# Interface edits in an antibody Fv against a Bradyrhizobium DUF2188 domain-containing protein

The target was a DUF2188 domain-containing protein from Bradyrhizobium: MTKLPKYTLSHNDSRDRWELRQDKTRDLVKSFDTKADATAGGALSRALGKEGGSVKIEKISGGYQEERTFPRSADPRKSKG

The starting binder was an antibody Fv: VH: QVQLQQPGAELVRPGASVKLSCKASGYTFILHIMNWFKQRPDQGLEWIGRIFVARGRAHYNQKFKDKAILTVDRSSSTAYMQLSSLTSEDSAVYYCTRAGKESSGGNEFAYWGQGTSVTVSS VL: DVVMTQTPLSLPVSLGDQASISCRSSQTLLDDDGKSRLHWYLQKPGQSPKLLIYKASNRASGVPDRFSGSGSGTDFTLKISRVEAEDLGVYFCSQDLGAVVTFGGGTKLEIK

Co-folded model of the target and the binder:
């Protein structure tokens, strides 16, 4: 039906937090105290859940750094008939 | 080791402006945010605002948006706060601070300058 | 803005006493990681504030274990199990859940 949802991990200067937001809706998915926390140990995968997604990771100064893709879970229970 | 150097005292006249400095050392200045606080004995600690050094973009407590201007000089690793139209209510100790991030894991303020005592007198 | 209310304003103690300081927020400080963004500081006379406890219950580096923090959501407590002379000063709670940082009015720990 649709491509993987797209997200951006960026620094919110006002809050002094790193925020994972869905690109289309701008909904805040999760906040992190540091970029290291956000990019370590499966933290983004857990925040996105079984639906997966593609995350644009910004530099601390702004602008593109990298993109990470988290595939949709192959769990059959998530399929709709 | 993280250090934030502030001048100890400033004497200023009512109606004037003052520019307070905060010299940072012991860390990569452009990777962090500098916060500023005002402390009066009977009013406690008030957050004035923060500036993201890499972008030079400041965010203010609405109470201070017409009083304070936050800037940075990246080449000298120095943050500045300019206070304008000074009155006796601006007499206070002003602190610059940086969050502990790596050692405390949050925005809690682990690194404080020694504070600048601003006295506004005619 | 989140209002932080501390009680008592002044807490006279004898050295060796247990001390308990309360902080209440006008709205929940619970973050999306299940931790409350409530922090405690001590300011000794003539000094800058010093971080004691972060995220309600975590002692900052170098803080003695006689300091403990508890609580969640809106109600928080700082306890000192045995007050020493170096513990005297003004204690502040603070929150940083949103953009605007706010502090309690302070609790002065002083000798009876």
């Amino acid at each position: 039906m649709t491509k993987l949802p797209k997200y951006t991990l960026s620094h919110n200067d006002s809050r002094d937090r790193w925020e994972l937001r869905q690109d289309k809706t701008r909904d805040l998915v999760k906040s992190f105290d540091t970029k290291a926390d956000a990019t370590a140990g499966g933290a983004l995968s857990r925040a996105l859940g079984k639906e997966g997604g593609s995350v644009k990771i910004e530099k601390i100064s702004g602008g593109y750094q990298e993109e990470r893709t988290f595939p949709r879970s192959a769990d059959p229970r998530k399929s709709k008939g | 080791q993280v250090q934030l150097q502030q001048p100890g005292a400033e004497l200023v006249r009512p109606g004037a402006s003052v520019k307070l400095s905060c010299k940072a050392s012991g860390y990569t200045f452009i990777l962090h945010i500098m916060n500023w606080f005002k402390q009066r004995p009977d009013q406690g600690l008030e957050w004035i605002g923060r500036i993201f050094v890499a972008r030079g973009r400041a965010h203010y407590n609405q109470k201070f948006k017409d009083k304070a201007i936050l800037t940075v000089d990246r080449s000298s690793s120095t943050a500045y706060m300019q206070l304008s139209s000074l009155t006796s209510e601006d007499s206070a100790v002003y602190y610059c601070t940086r969050a502990g991030k790596e050692s405390s894991g949050g925005n809690e303020f682990a690194y404080w300058g020694q504070g600048t005592s601003v006295t506004v007198s005619s | 803005d989140v209002v932080m209310t501390q009680t008592p304003l002044s807490l006279p103690v004898s050295l060796g006493d247990q001390a308990s300081i309360s902080c209440r927020s006008s709205q929940t400080l619970l973050d999306d990681d299940g931790k409350s963004r409530l922090h405690w500081y001590l300011q000794k006379p003539g000094q800058s504030p010093k971080l004691l406890i972060y995220k309600a219950s975590n002692r900052a580096s170098g803080v003695p274990d006689r300091f403990s923090g508890s609580g969640s959501g809106t109600d928080f407590t700082l306890k000192i199990s045995r007050v020493e002379a170096e513990d005297l000063g003004v204690y502040f709670c603070s929150q940083d859940l949103g953009a605007v940082v706010t502090f309690g009015g302070g609790t002065k720990l002083e000798i009876k």

The site comprised target strand residues H11, D16, R17 and K30 to F32, with loop residues including D13 to R15, D33, T34, I60 and S61. Initially, CDR-H2 faced target H11, D13 and I60, CDR-H3 reached D16 and D33, and CDR-L1 lay against R17, K30 and S31. Numbering is sequential along each chain. All structures and binding outcomes here were computed rather than measured.

1. The predicted effect of light-chain D33->Q and K55->L on binding was negative. Light-chain D33 had only grazed target K30, whereas K55 had formed a salt bridge with target D33. The candidate could not be placed reliably, but losing that charge pair was a plausible cost.

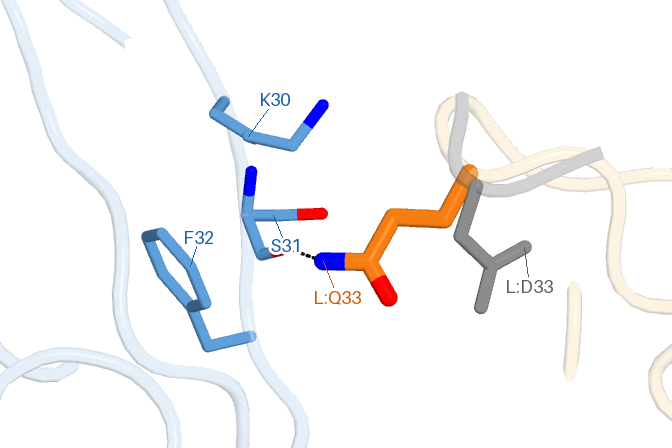
Light-chain D33->Q beside target K30, S31 and F32, with the old side chain gray, the new one orange and target residues blue. Here and below, any dashes link polar atoms that lie close in one sampled model; a bond that most other predictions lack is treated as absent in the text.

2. Heavy-chain R57->S with light-chain D33->W gave a tighter predicted binder than the start, and both edits were carried forward. The serine hydrogen-bonded to target D13, which the arginine had scarcely reached. The tryptophan laid its broad ring against target K30 and F32 and hydrogen-bonded to the S31 backbone. Target R17 also switched salt-bridge partners, from light-chain D31 to D96.

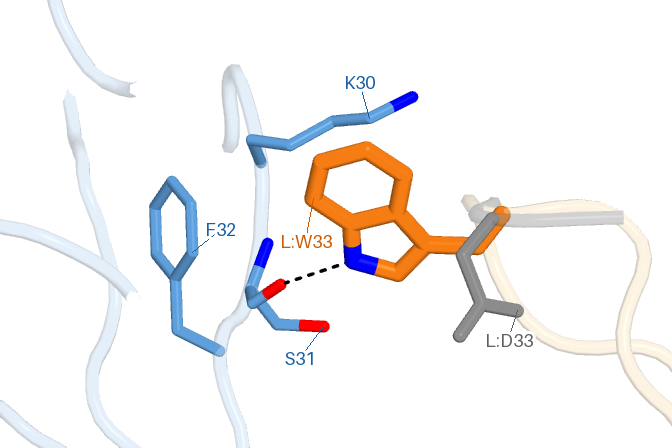
Light-chain D33->W beside target K30, S31 and F32.

3. With heavy-chain S104->R and light-chain D96->S, the modelled binder appeared to bind more tightly, and both edits were kept. The arginine only brushed target D37, from a position previously without steady contact. The new serine gave up a salt bridge and a backbone hydrogen bond to target R17, while light-chain A99 gained packing against target S14. These contacts did not readily explain the improvement.

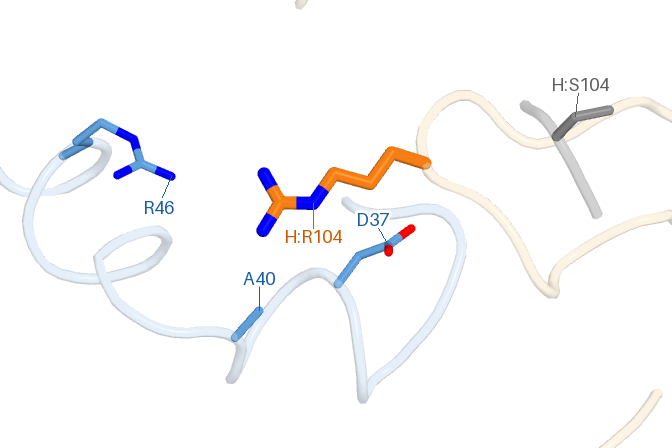
Heavy-chain S104->R near target D37, A40 and R46, with the old binder superimposed on the new pose.

4. The predicted interface after light-chain W33->D was far worse than that of the best design so far. Aspartate formed a salt bridge with target R17, but sat near the like-charged target D33 and abandoned K30 and F32. Neighbouring light-chain D32 also lost hydrogen bonds. This lone reversal suggested that the tryptophan's packing steadied CDR-L1.

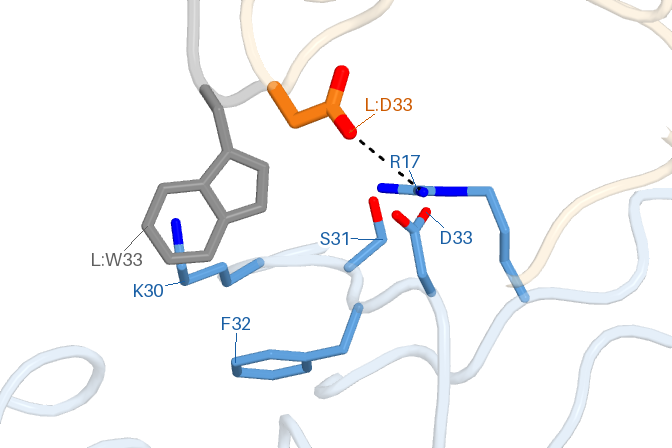
Light-chain W33->D among target R17, K30, F32 and D33.

5. Edited by heavy-chain R104->P and light-chain R37->Y, the binder was expected to bind less strongly. The pose shifted, and proline met target H11, W18 and I60, replacing a marginal contact with D37. Tyrosine forfeited the salt bridge to target D33, and light-chain D32 lost hydrogen bonds to target K30 and S31. The light-chain losses may have outweighed the heavy-chain gains.

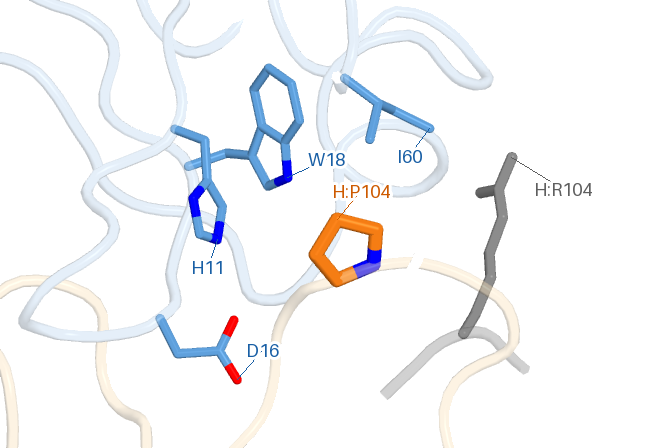
Heavy-chain R104->P near target H11, W18 and I60, with the old binder superimposed on the new pose.

6. When heavy-chain G106->A was applied, predicted binding went down. The glycine backbone had hydrogen-bonded to target D33, whereas alanine merely rested against it. A methyl group was probably poor compensation for a polar bond to this acidic residue.

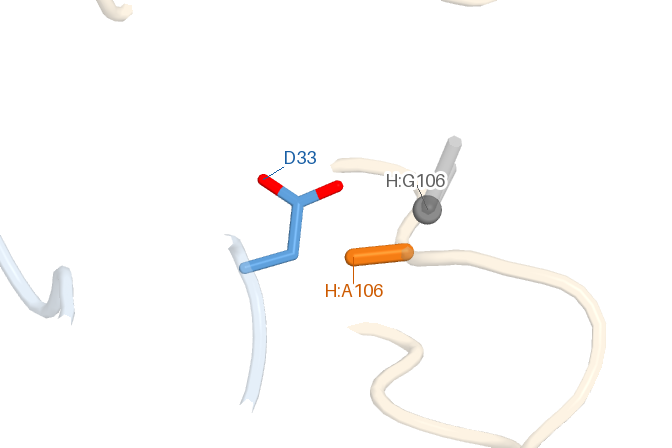
Heavy-chain G106->A beside target D33.

7. The computed effect of heavy-chain R55->Q and light-chain L97->D was strongly negative. The arginine had formed a salt bridge with target D13 and contacted I60 and S61, while the leucine backbone had hydrogen-bonded to target R15. No dependable pose emerged. Neutral glutamine could not preserve the salt bridge, although either edit may have contributed.

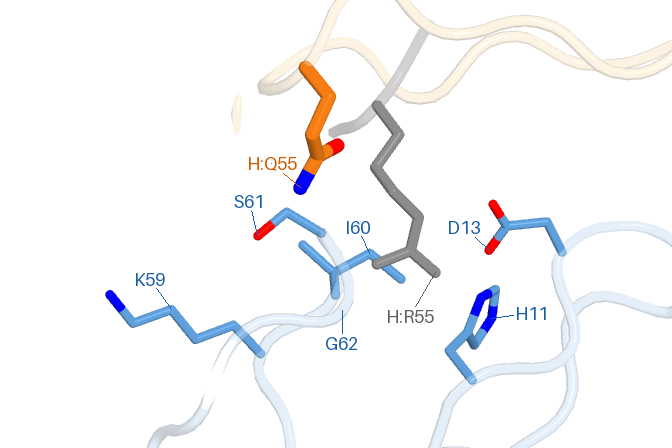
Heavy-chain R55->Q near target D13, I60 and S61.

8. Heavy-chain F52->R with G106->Y produced a far looser predicted binder than the best design so far. The phenylalanine had covered target H11, D13 and I60, and the glycine backbone had bonded to target D33. The new arrangement was uncertain, but charge in a packed patch and bulk at a close backbone contact were both plausible liabilities.

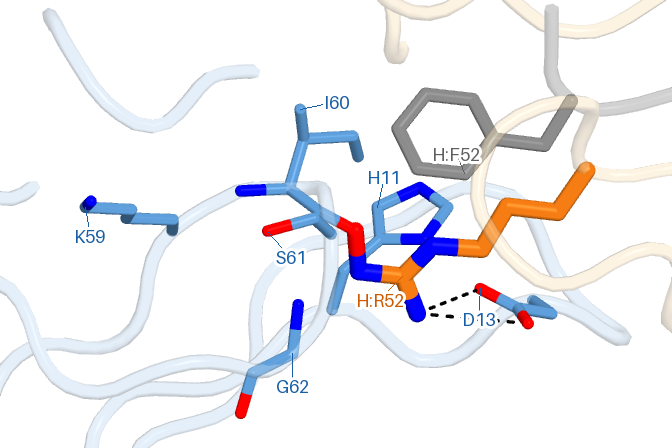
Heavy-chain F52->R near target H11, D13 and I60.

9. With heavy-chain I33->F and F52->S, the modelled binder appeared to bind less tightly. The new phenylalanine extended the isoleucine's contact with target D16 to H11 and D13, but serine left target I60 and hardly reached D13. Heavy-chain L31 and S57 also lost their respective contacts with target I60 and D13. A ring at position 33 apparently could not replace the one at 52.

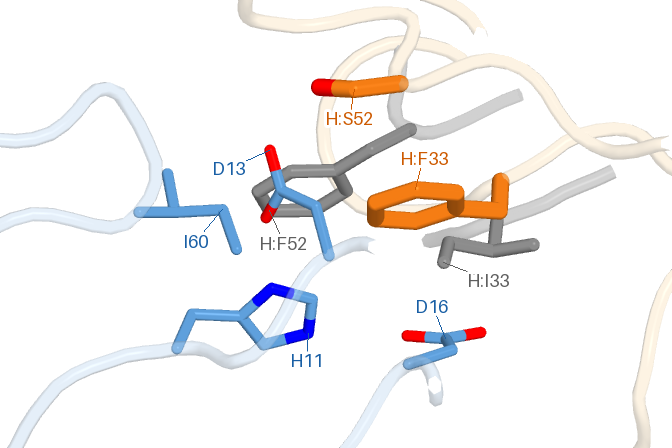
Heavy-chain I33->F and F52->S among target H11, D13, D16 and I60.

10. For heavy-chain H59->S and K101->H, the predicted interface was far worse than that of the best design so far. H59 had lain against target D13 and S14, while K101 had paired with target D16 and bonded to the D33 backbone. The candidate's placement was unresolved, but a shorter, mostly neutral histidine was unlikely to reproduce the lysine's salt bridge.

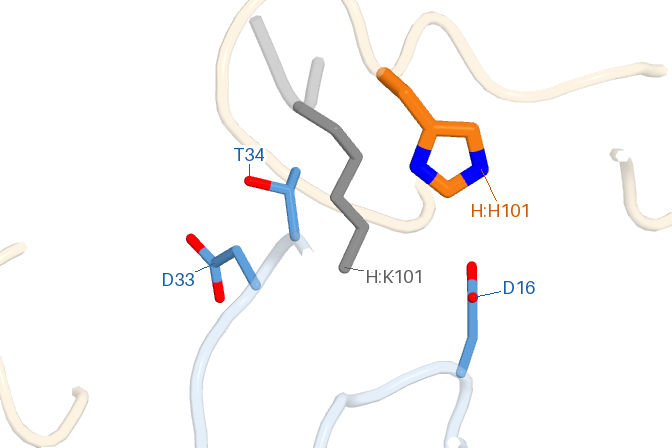
Heavy-chain K101->H near target D16, D33 and T34.

11. Once edited by heavy-chain R55->N and A99->T, the binder was expected to bind much less strongly. Asparagine only skimmed target D13 and S61, losing the D13 salt bridge and the bond to the I60 backbone. Threonine, like alanine, scarcely met target D16. The contacts pointed to the missing arginine, though that edit was not isolated.

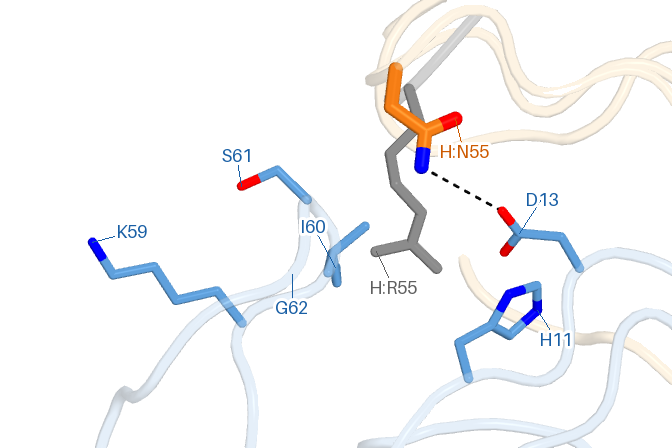
Heavy-chain R55->N near target D13, I60 and S61.

12. When heavy-chain G105->H and light-chain R37->W were applied, predicted binding fell sharply. Both original residues had faced target D33, the glycine glancingly and the arginine through a salt bridge. Without a trustworthy pose, crowding by the rings and loss of the charge pair remained conjectures.

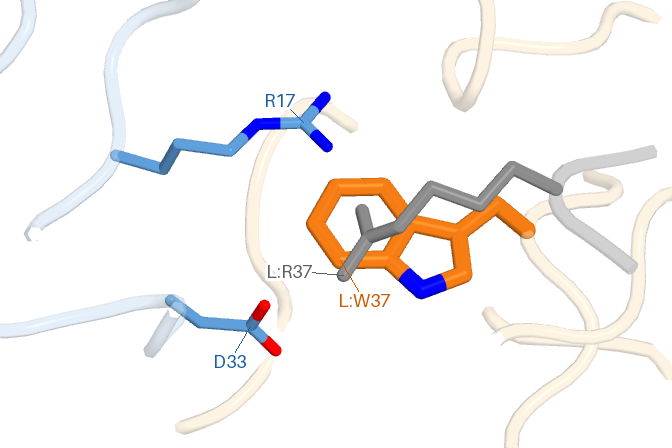
Light-chain R37->W beside target R17 and D33.

13. The predicted effect of heavy-chain H59->L and G105->R was strongly negative. Leucine replaced a polar ring lying against target D13 and S14, and arginine added bulk where glycine had grazed target D33. The complex could not be modelled with confidence, so the cause stayed open.

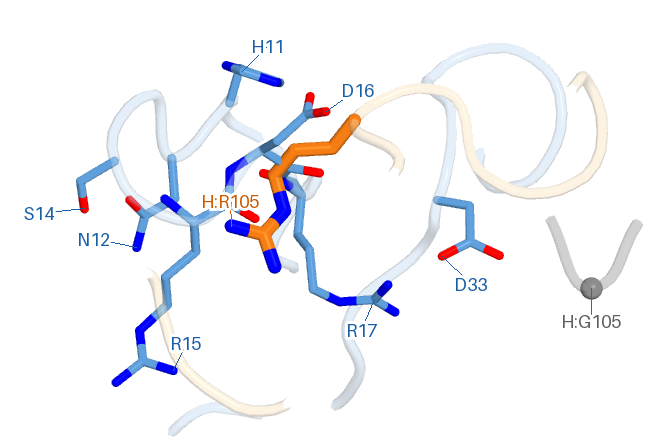
Heavy-chain G105->R near target D16, R17 and D33, with the candidate superimposed on the earlier design's pose.

14. Light-chain A99->Y yielded a far looser predicted binder than the best design so far. Both side chains rested against target S14, while light-chain D32 lost packing against target S31 and heavy-chain I33 gained it against target D13. These modest changes hardly explained so large a decline, though the site may have had little room for a ring.

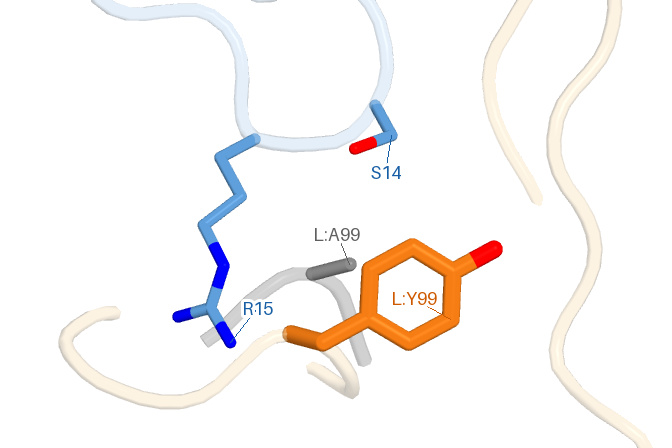
Light-chain A99->Y beside target S14 and R15.

15. With heavy-chain R55->S and K101->H, the modelled binder appeared to bind far less tightly. The edits removed the salt-bridge partners of target D13 and D16 together, and no reliable pose was obtained. The result was consistent with this acidic stretch preferring long, positively charged side chains.

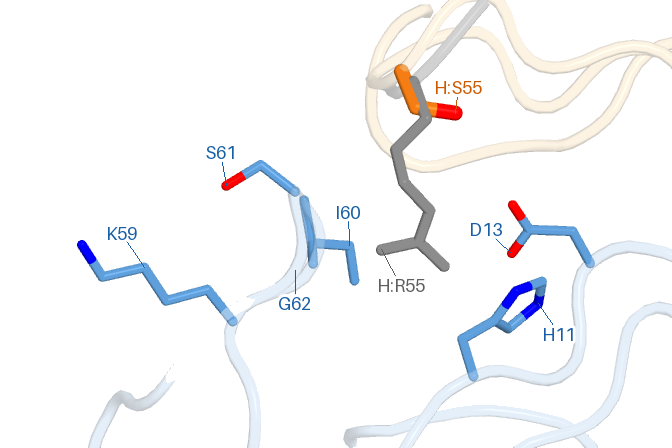
Heavy-chain R55->S near target D13, I60 and S61, with the candidate superimposed on the earlier design's pose.

16. The predicted interface for heavy-chain I33->S was better than that of the best design so far, and the edit was kept. Isoleucine had simply pressed against target D16, whereas serine hydrogen-bonded to it. Heavy-chain R50 gained packing against target D16, as did light-chain A99 against target R15. A small hydroxyl side chain probably suited the carboxylate better than a hydrocarbon did.

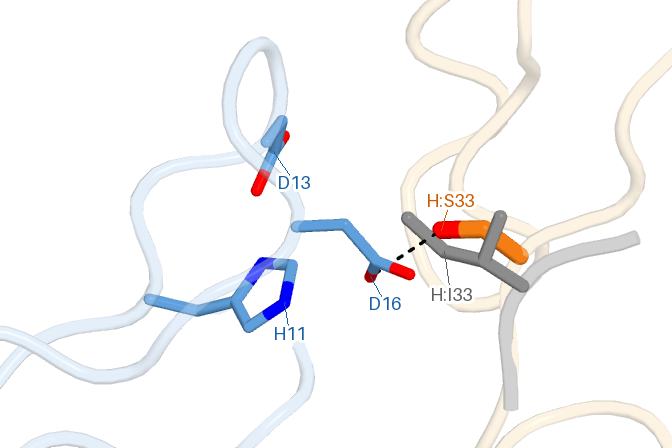
Heavy-chain I33->S near target H11, D13 and D16.

17. Edited by light-chain R37->Y, the binder was expected to bind less strongly. Tyrosine kept the packing against target R17 and removed a like-charge pairing with it, but lost the salt bridge to target D33. That attraction seemed to outweigh the repulsion, in keeping with candidates 5 and 12.

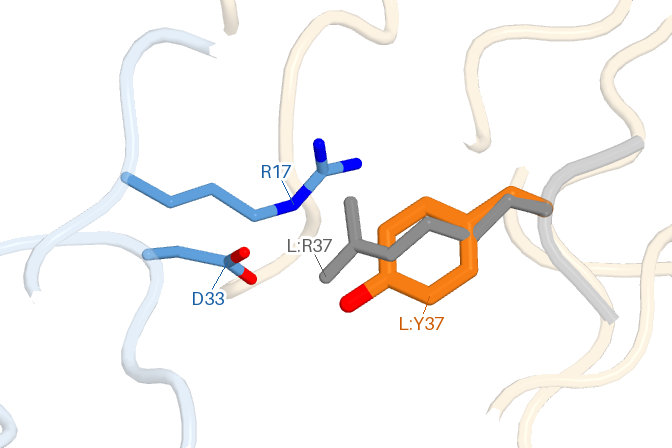
Light-chain R37->Y beside target R17 and D33.

The best design overall was candidate 16, carrying heavy-chain I33->S, R57->S and S104->R with light-chain D33->W and D96->S. Its interface was modelled confidently, and it was predicted to bind far better than the start.

Its sequence was: VH: QVQLQQPGAELVRPGASVKLSCKASGYTFILHSMNWFKQRPDQGLEWIGRIFVARGSAHYNQKFKDKAILTVDRSSSTAYMQLSSLTSEDSAVYYCTRAGKESRGGNEFAYWGQGTSVTVSS VL: DVVMTQTPLSLPVSLGDQASISCRSSQTLLDDWGKSRLHWYLQKPGQSPKLLIYKASNRASGVPDRFSGSGSGTDFTLKISRVEAEDLGVYFCSQSLGAVVTFGGGTKLEIK

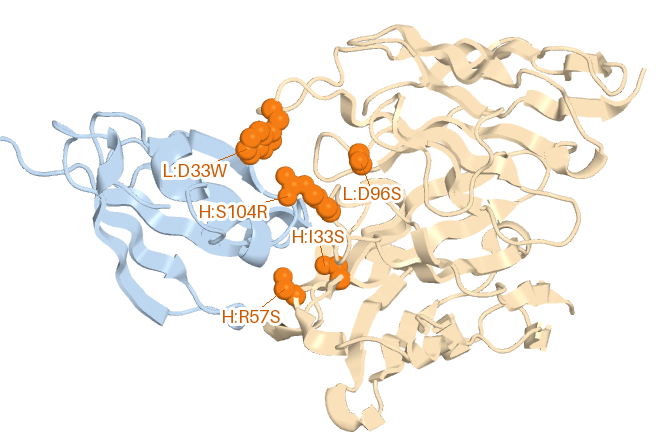
The final complex, with the target pale blue, the binder pale orange and side chains that differ from the start as orange spheres.

Against this target, the predictions favored an aromatic ring at light-chain W33, over target K30 and F32, and a small hydrogen-bond donor at heavy-chain S33, beside target D16. Single edits also supported a positive light-chain R37 and an unsubstituted heavy-chain G106 facing target D33, and a small light-chain A99 against target S14. Paired edits gave less direct support to aromatic heavy-chain F52 over target H11 and I60, polar heavy-chain S57 and H59 near target D13, and basic heavy-chain R55, heavy-chain K101 and light-chain K55 facing the target's aspartates. The predictions disfavored removing those positive charges, placing aspartate at light-chain 33, and adding bulk at light-chain 99, heavy-chain 106 or, less certainly, heavy-chain 105.